The target is an Actinomycetes protein annotated as polyketide cyclase / dehydrase and lipid transport, possibly a single domain of it.

Target sequence: MTEVCRTVPVPAKDIFAVLADGWSYAGWVVGASHIRDVDPNWPSVGSRIYHKSGPWPVQVADETEVLTMEQDRMLELRAKLWVLGDVRIRVSLLPLAERETEIRMEEHPTGGPVSMAPKVLQDLLLKPRNQEALGRLADLADGRGGGTP

Starting binder sequence: SKELEKAALKLLKEIVMHALLLMIADFADIVAALSDPEQDEEGDREIKEFTDYMMRSMKKLQKAKTLKEALDVLRDAKKKFIYEIKEAIRKRQ

This is the structural model for those sequences.
């Protein structure tokens, strides 16, 4: 399991509004691109985003599915790390104050090549990407100002 | 000493594991560059088959108990990688 945290000056509900907008997915998830479609009930459990993954020009069609969800608190996803295997991603939001939230992102390799690597190598592959993703997520949340549907 | 040999083996296995992961990624990159980005069922099959082979190599590496065993895994994986790249090129000529 690989974990990163970031504290940001944005209310938890504004951050979750970005997570709840499936069309924003490629804007914060490193390695995801071109959103092809979003299930109308996203982010309900079992709903999916249909997108492409991987660096250009070797992008592949992919899907991301909601495994668990708590409104304004947490979203857990099943996704793929391109050709390197399957991952479970959990994004948790801890409100520290009215306009201050700790974002925690946990990534668990669940299958394929990346799941066979030792933890030190998993951390080298995942931590920089996840730190970048948290920065992008914070920027999108700050830019929305309220996360209105 | 035995402690030094154990540390050397652990380090070598981490280095070889990283190399195996990079070969999987590089194979996918090369096959995609050789293929039509919208459709290539043969490329998808080649990537899957190579990835399966490399996962077996990673299993052998996890079980390796000597530096020679770990290096043999790397050598065999490199041979397979080169062979499959040449085959992917040949098929598309």
């Amino acid at each position: 399991m690989t974990e990163v945290c970031r504290t940001v000056p944005v209310p938890a509900k504004d951050i979750f509004a970005v997570l709840a907008d499936g069309w924003s997915y490629a804007g914060w998830v490193v390695g995801a691109s071109h959103i092809r479609d979003v299930d109308p009930n996203w982010p309900s459990v079992g709903s999916r985003i249909y997108h492409k993954s991987g660096p250009w020009p070797v992008q592949v069609a992919d899907e991301t599915e909601v495994l668990t969800m708590e409104q304004d608190r947490m979203l857990e996803l099943r996704a793929k790390l391109w050709v390197l295997g399957d991952v479970r991603i959990r994004v948790s939001l801890l409100p520290l104050a009215e306009r201050e939230t700790e974002i925690r992102m946990e990534e668990h390799p669940t299958g394929g090549p990346v799941s066979m690597a030792p933890k030190v190598l998993q951390d080298l592959l995942l931590k920089p990407r996840n730190q970048e993703a948290l920065g992008r997520l914070a920027d999108l949340a700050d830019g929305r100002g309220g996360g209105t549907p | 000493s035995k402690e030094l040999e154990k540390a050397a083996l652990k380090l070598l296995k981490e280095i070889v594991m990283h190399a195996l992961l990079l070969m999987i990624a590089d194979f996918a990159d090369i096959v995609a560059a050789l293929s039509d980005p919208e459709q290539d069922e043969e490329g998808d099959r080649e990537i899957k088959e190579f990835t399966d082979y490399m996962m077996r190599s990673m299993k052998k590496l996890q079980k390796a108990k000597t530096l020679k065993e770990a290096l043999d895994v790397l050598r065999d994986a490199k041979k397979k990688f080169i062979y499959e790249i040449k085959e992917a090129i040949r098929k598309r000529q």

All structures and effects described here come from computation, and none is measured by experiment.

What effect does L21T have on the binder's affinity for the target? Predicted affinity decreases. Leu21, in the binder's first helix, rests against target Pro113, whereas the threonine variant cannot be placed reliably on the target. Threonine is shorter and more polar, so it probably covers the nonpolar proline ring less well. The starting design remains the reference, the best design so far and the basis for the next step.

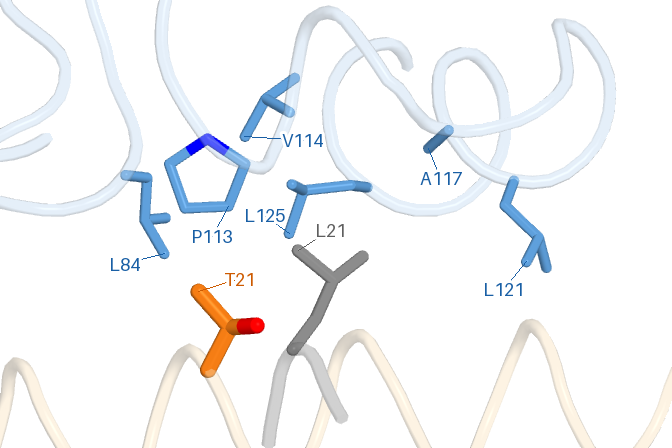
L21T near target Pro113, Ala117 and Leu121, with the old side chain in gray, the new one in orange and target residues in blue. These views use one predicted model apiece and draw its polar contacts as dashes; the text goes by what most predictions agree on, which may be fewer bonds.

Does D40A do anything to binding at all? Yes, it is predicted to strengthen it. Asp40, in the binder's second helix, has no lasting partner, while alanine grazes target Pro57 and Val58. Binder Ile24, Ala32 and Pro37 gain contacts with target Val83, Pro55 and Trp56, respectively, although binder Ala25 leaves target Trp82. Removing a short, unpartnered carboxylate may let the binder settle against this nonpolar loop. D40A enters the reference.

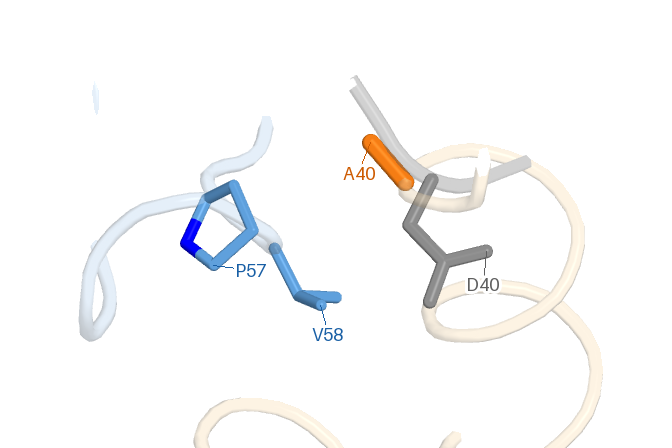
D40A beside target Pro57 and Val58, with the old binder superimposed on the new pose.

Is binding diminished in the variant with E14K, M17L and A28F? Yes, predicted binding is greatly diminished. In the reference's first helix, Glu14 skims target Pro118, Val120 and Leu121, Met17 lies against Ala117 and Leu121, and Ala28 fits against Trp82 and Val83. The variant has no dependable bound arrangement. A phenyl ring may be too large for the space alanine occupies, but this step cannot separate that from the charge reversal or the loss of methionine. The reference stands.

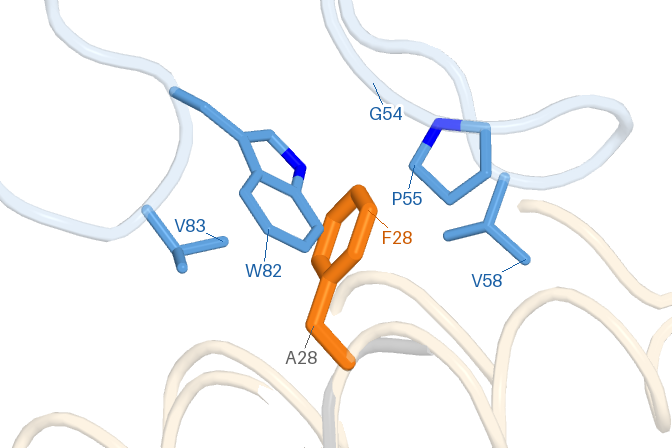
A28F among target Pro55, Val58, Trp82 and Val83, with the variant overlaid on the earlier design's pose.

How do M17W and M55A together affect affinity? Computed affinity falls sharply. Binder Met17 covers target Ala117 and Leu121, and Met55, on the second helix, spans target Gly112, Pro113 and Met116. With both replaced, the binder's position becomes uncertain. A rigid indole could crowd one site while alanine leaves a hollow at the other, and either might account for the loss. Neither change is kept.

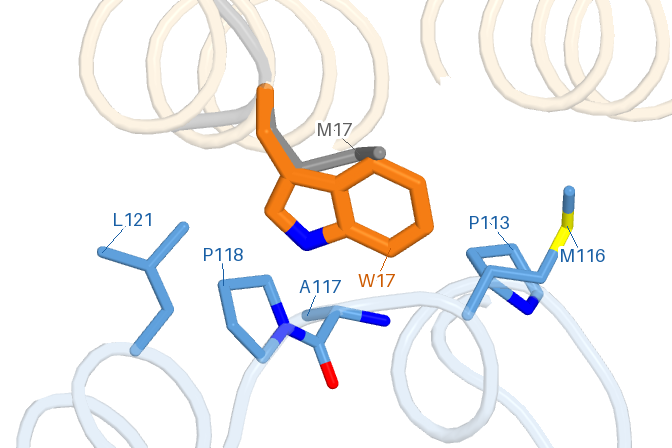
M17W near target Ala117, Pro118 and Leu121, with the variant placed in the earlier design's pose.

Does I47M make any difference to binding? Yes, it weakens it in the prediction. Ile47, on the binder's second helix, contacts target Val58, but methionine meets Val83 instead. The contacts that binder Ile24, Ala32 and Pro37 gained with D40A disappear. Both side chains are hydrophobic, which suggests that shape matters here, with branched isoleucine better supporting the surrounding fit. The reference keeps Ile47.

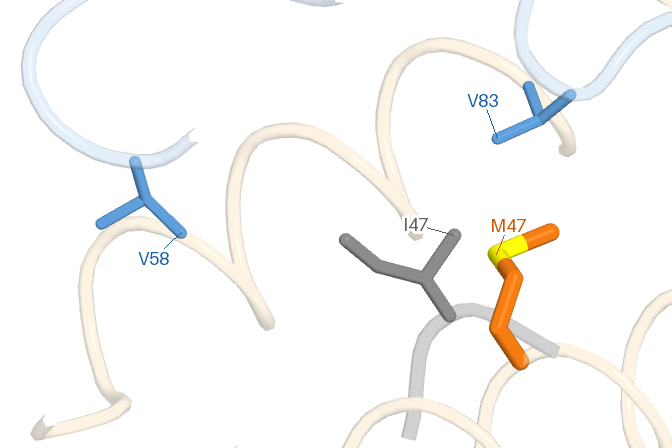
I47M with target Val58 and Val83.

Is binding to the target reduced in the D44Q variant? No, it is predicted to be enhanced. Asp44, on the binder's second helix, only brushes target Val58 and Val60. Glutamine lies against both and forms a hydrogen bond to the backbone of target Gln59. Nearby, binder Ser35 gains target Pro57, while binder Ala32 loses Val58. Glutamine's extra length and neutral amide, which can both donate and accept hydrogen bonds, plausibly suit a backbone flanked by valines. D44Q joins the reference.

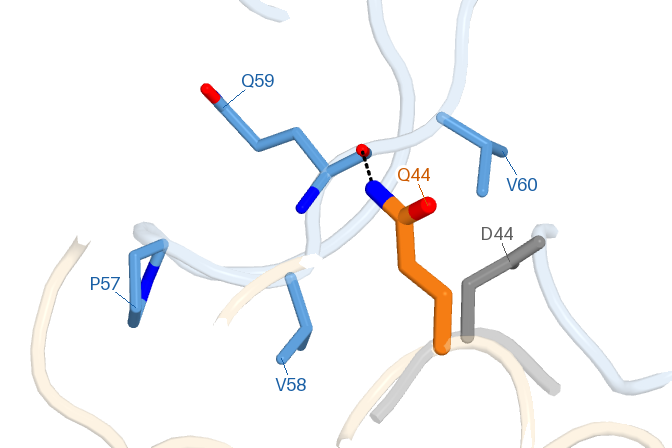
D44Q alongside target Pro57, Val58, Gln59 and Val60.

What does P37M do to affinity? It has no discernible effect on predicted affinity. Pro37, in the loop between the binder's first two helices, leans on target Trp56, and methionine does the same. Either nonpolar side chain seems an adequate partner for the indole ring. With no clear gain, the reference retains proline.

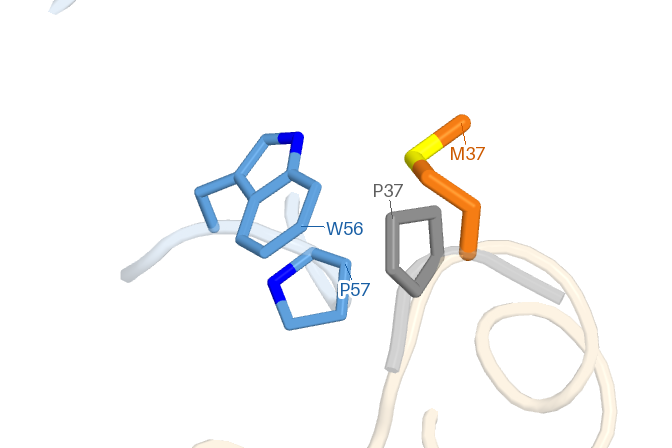
P37M next to target Trp56 and Pro57.

Do A25M and D36T alter binding at all? Yes, together they strengthen modelled binding. Ala25, in the binder's first helix, has no persistent contact in the reference, whereas methionine reaches target Leu84. In the binder's loop, Thr36 stays at the fringe of target Pro57, much like the aspartate it replaces. The new hydrophobic contact is an appealing explanation, but the pair also removes a charge, and neither change is tried alone. Both are carried forward.

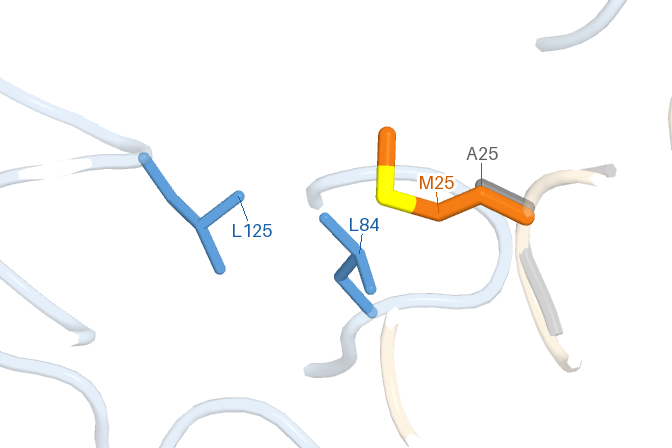
A25M with target Leu84 and Leu125.

Is binding diminished when S35D and A40V are combined? Yes, the predicted loss is large. Binder Ser35, in the loop, and Ala40 both sit against target Pro57 in the reference, and neither replacement holds a contact with the target. Binder Ala32, Pro37 and Gln44 also part from target Pro55, Trp56 and Val58, respectively, though binder Asp29 gains Trp82. An unpartnered charge, a branched valine that is less comfortable in a helix, or both may disturb the fit along this target loop. The reference is unchanged.

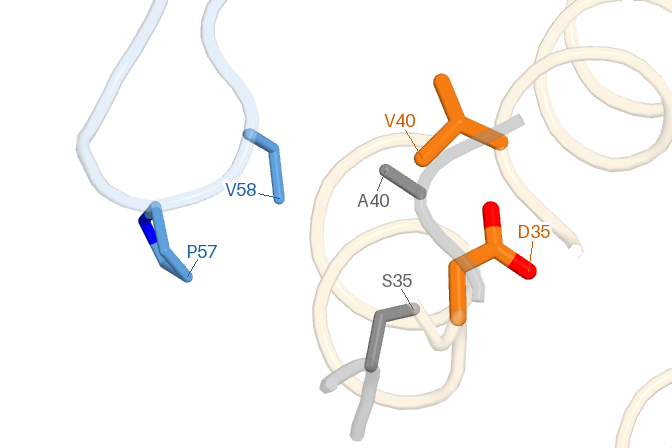
A40V and S35D near target Pro57 and Val58.

How does affinity respond to S35L, T51L and M58Y? It is predicted to drop steeply. In the reference, binder Ser35 meets target Pro57, while on the second helix Thr51 meets target Pro113 and Met58 covers Pro113 and Met116. No trustworthy placement emerges for the variant, so its contacts are unknown. Each change adds bulk where the proteins already meet, making crowding a reasonable guess without singling out a position. All three are set aside.

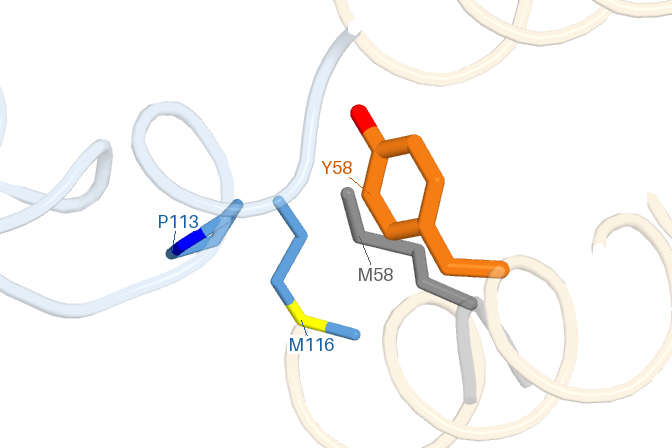
M58Y beside target Pro113 and Met116.

Do L21S, A28V and K59L do anything to binding? Yes, they greatly weaken it in the model. Binder Ser21 gives up leucine's contact with target Pro113 and only skirts Ala117, Pro118 and Leu121. Binder Val28 keeps target Trp82 but exchanges Val83 for Pro55, while Leu59, on the second helix, touches target Met116 as lysine does.

Among other shifts, binder Met17 slides from target Ala117 and Leu121 to Pro118, and target Val83 trades binder Ile24 for Thr51. The result agrees with L21T in suggesting that position 21 needs a sizeable nonpolar side chain, although the other changes may contribute. None enters the reference.

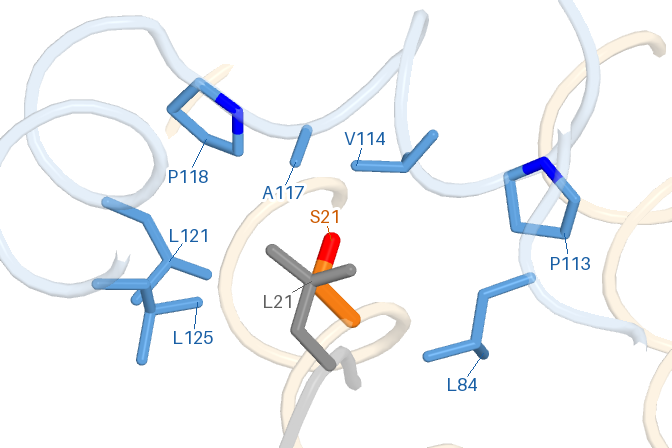
L21S amid target Pro113, Ala117, Pro118 and Leu121.

Is binding weaker in the variant carrying Q44E and Q62K? Yes, it is computed to be weaker. These glutamines of the binder's second helix form hydrogen bonds to the target backbone, Gln44 at Gln59 and Gln62 at Met116, and both bonds vanish. Glu44 retains only target Val60, and Lys62 simply rests on Met116. Binder Ser35 and Ala40 also lose target Pro57, while Ala32 regains Val58. The missing hydrogen bonds probably matter, though their separate costs are unknown. The reference keeps both glutamines.

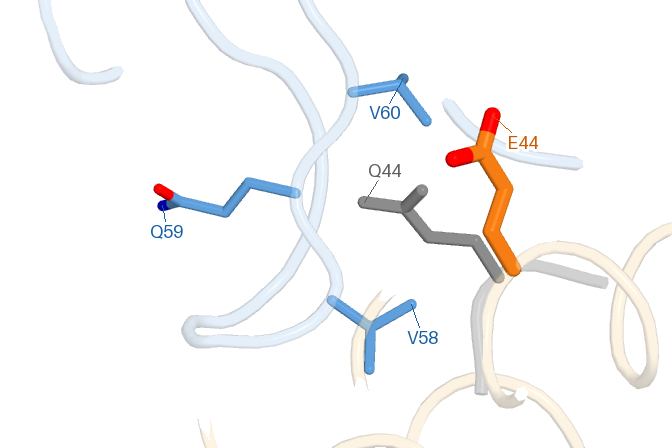
Q44E with target Val58, Gln59 and Val60.

What is the effect of H18L, D29N and A40E on affinity? Predicted affinity increases. In the binder's first helix, Leu18 takes over histidine's contact with target Leu121, making it a fully nonpolar pairing. Asn29 lightly touches target Pro55, as aspartate does, and now Trp82 too. Binder Glu40 preserves the contact with target Pro57 and adds a hydrogen bond to the Gln59 backbone.

Elsewhere, binder Met25, Ala32 and Pro37 gain target Trp82, Val58 and Pro57, respectively, while Ser35 loses Pro57 and Gln44 draws away from Val58 and Val60. Negative charge is evidently acceptable at position 40, perhaps because glutamate reaches a partner that the shorter aspartate cannot. The gain belongs to the three changes as a group, and all pass into the reference.

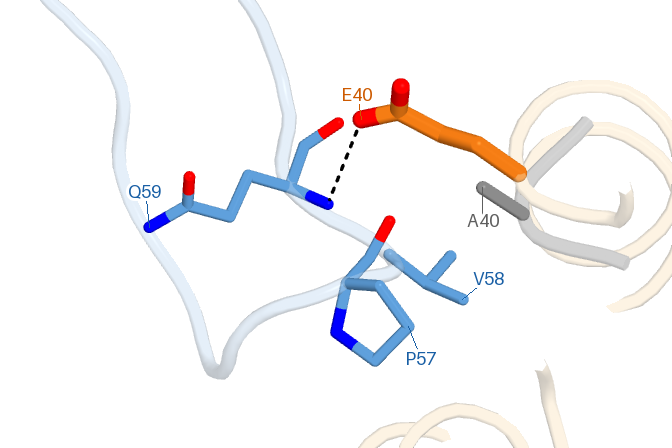
A40E alongside target Pro57, Val58 and Gln59.

Does E14M affect binding at all? Not really, the prediction is neutral. Glu14, in the binder's first helix, makes glancing contact with target Pro118, Val120 and Leu121, and methionine sits more fully against the last two. The contacts do not explain why this closer nonpolar fit brings no benefit. Glu14 stays in the reference.

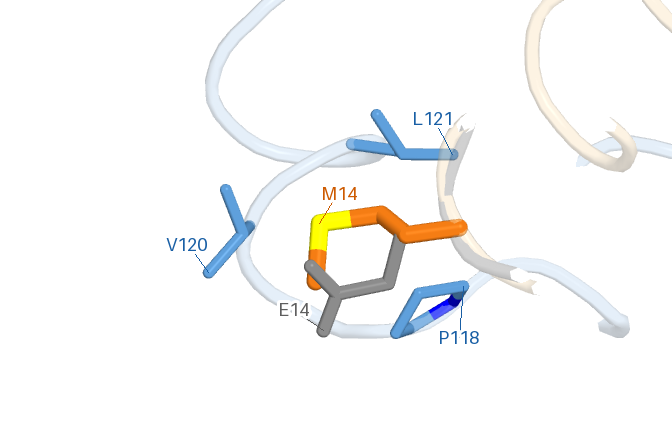
E14M near target Pro118, Val120 and Leu121.

Is binding diminished with I24W, M25H and N29W? Yes, it is expected to be diminished. Along the binder's first helix, Trp24 keeps isoleucine's partners, target Val83 and Pro113, and Trp29 lies more firmly on target Pro55 than asparagine does. His25, however, loses methionine's hold on target Trp82 and Leu84. Binder Glu40 also loses target Pro57 and its hydrogen bond to Gln59, although binder Met17, Gln44 and Ile47 gain contacts. The bulky rings may shift the binder, and polar histidine may suit the hydrophobic patch poorly. These changes are not kept.

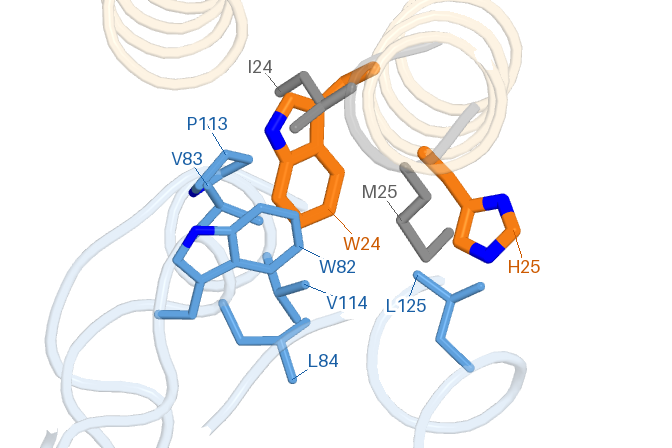
I24W and M25H among target Trp82, Val83, Leu84 and Pro113.

The best design overall is therefore the reference carrying H18L, A25M, D29N, D36T, D40E and D44Q relative to the start, with position 40 having passed through alanine. Its predicted binding is far better than the starting design's, and its interface is modelled with confidence.

Final binder sequence: SKELEKAALKLLKEIVMLALLLMIMDFANIVAALSTPEQEEEGQREIKEFTDYMMRSMKKLQKAKTLKEALDVLRDAKKKFIYEIKEAIRKRQ

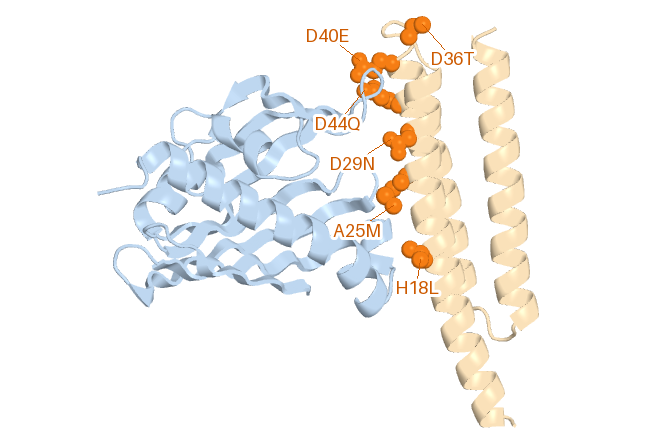
The whole final complex, with the target in pale blue, the binder in pale orange and side chains that differ from the start as orange spheres.

The predictions favor a binder with a closely fitted, mostly nonpolar face. On the first helix, Met17 and Leu18 cover target Leu121, Leu21 and Ile24 meet target Pro113, and a long Met25 and small Ala28 share the target patch from Trp82 to Leu84. On the second helix, Thr51, Met55, Met58 and Lys59 cover the region around target Pro113 and Met116. Binder Ala32 and Pro37 follow the target loop from Pro55 to Val58, with methionine serving about as well at 37. The favored polar side chains are long enough to reach the target backbone: Glu40 and Gln44 at target Gln59, and Gln62 at target Met116.

The predictions argue against small polar residues at binder position 21, aspartate at 40 or 44, and methionine in place of Ile47. More tentatively, because these changes come in groups, they disfavor replacing Met17, Met25, Met55 or Gln62, adding bulk at 28, 51 or 58, and pairing Asp35 with Val40. Extra hydrophobic surface alone does not reliably help, and this target appears to prefer side chains whose length and shape preserve the neighboring contacts.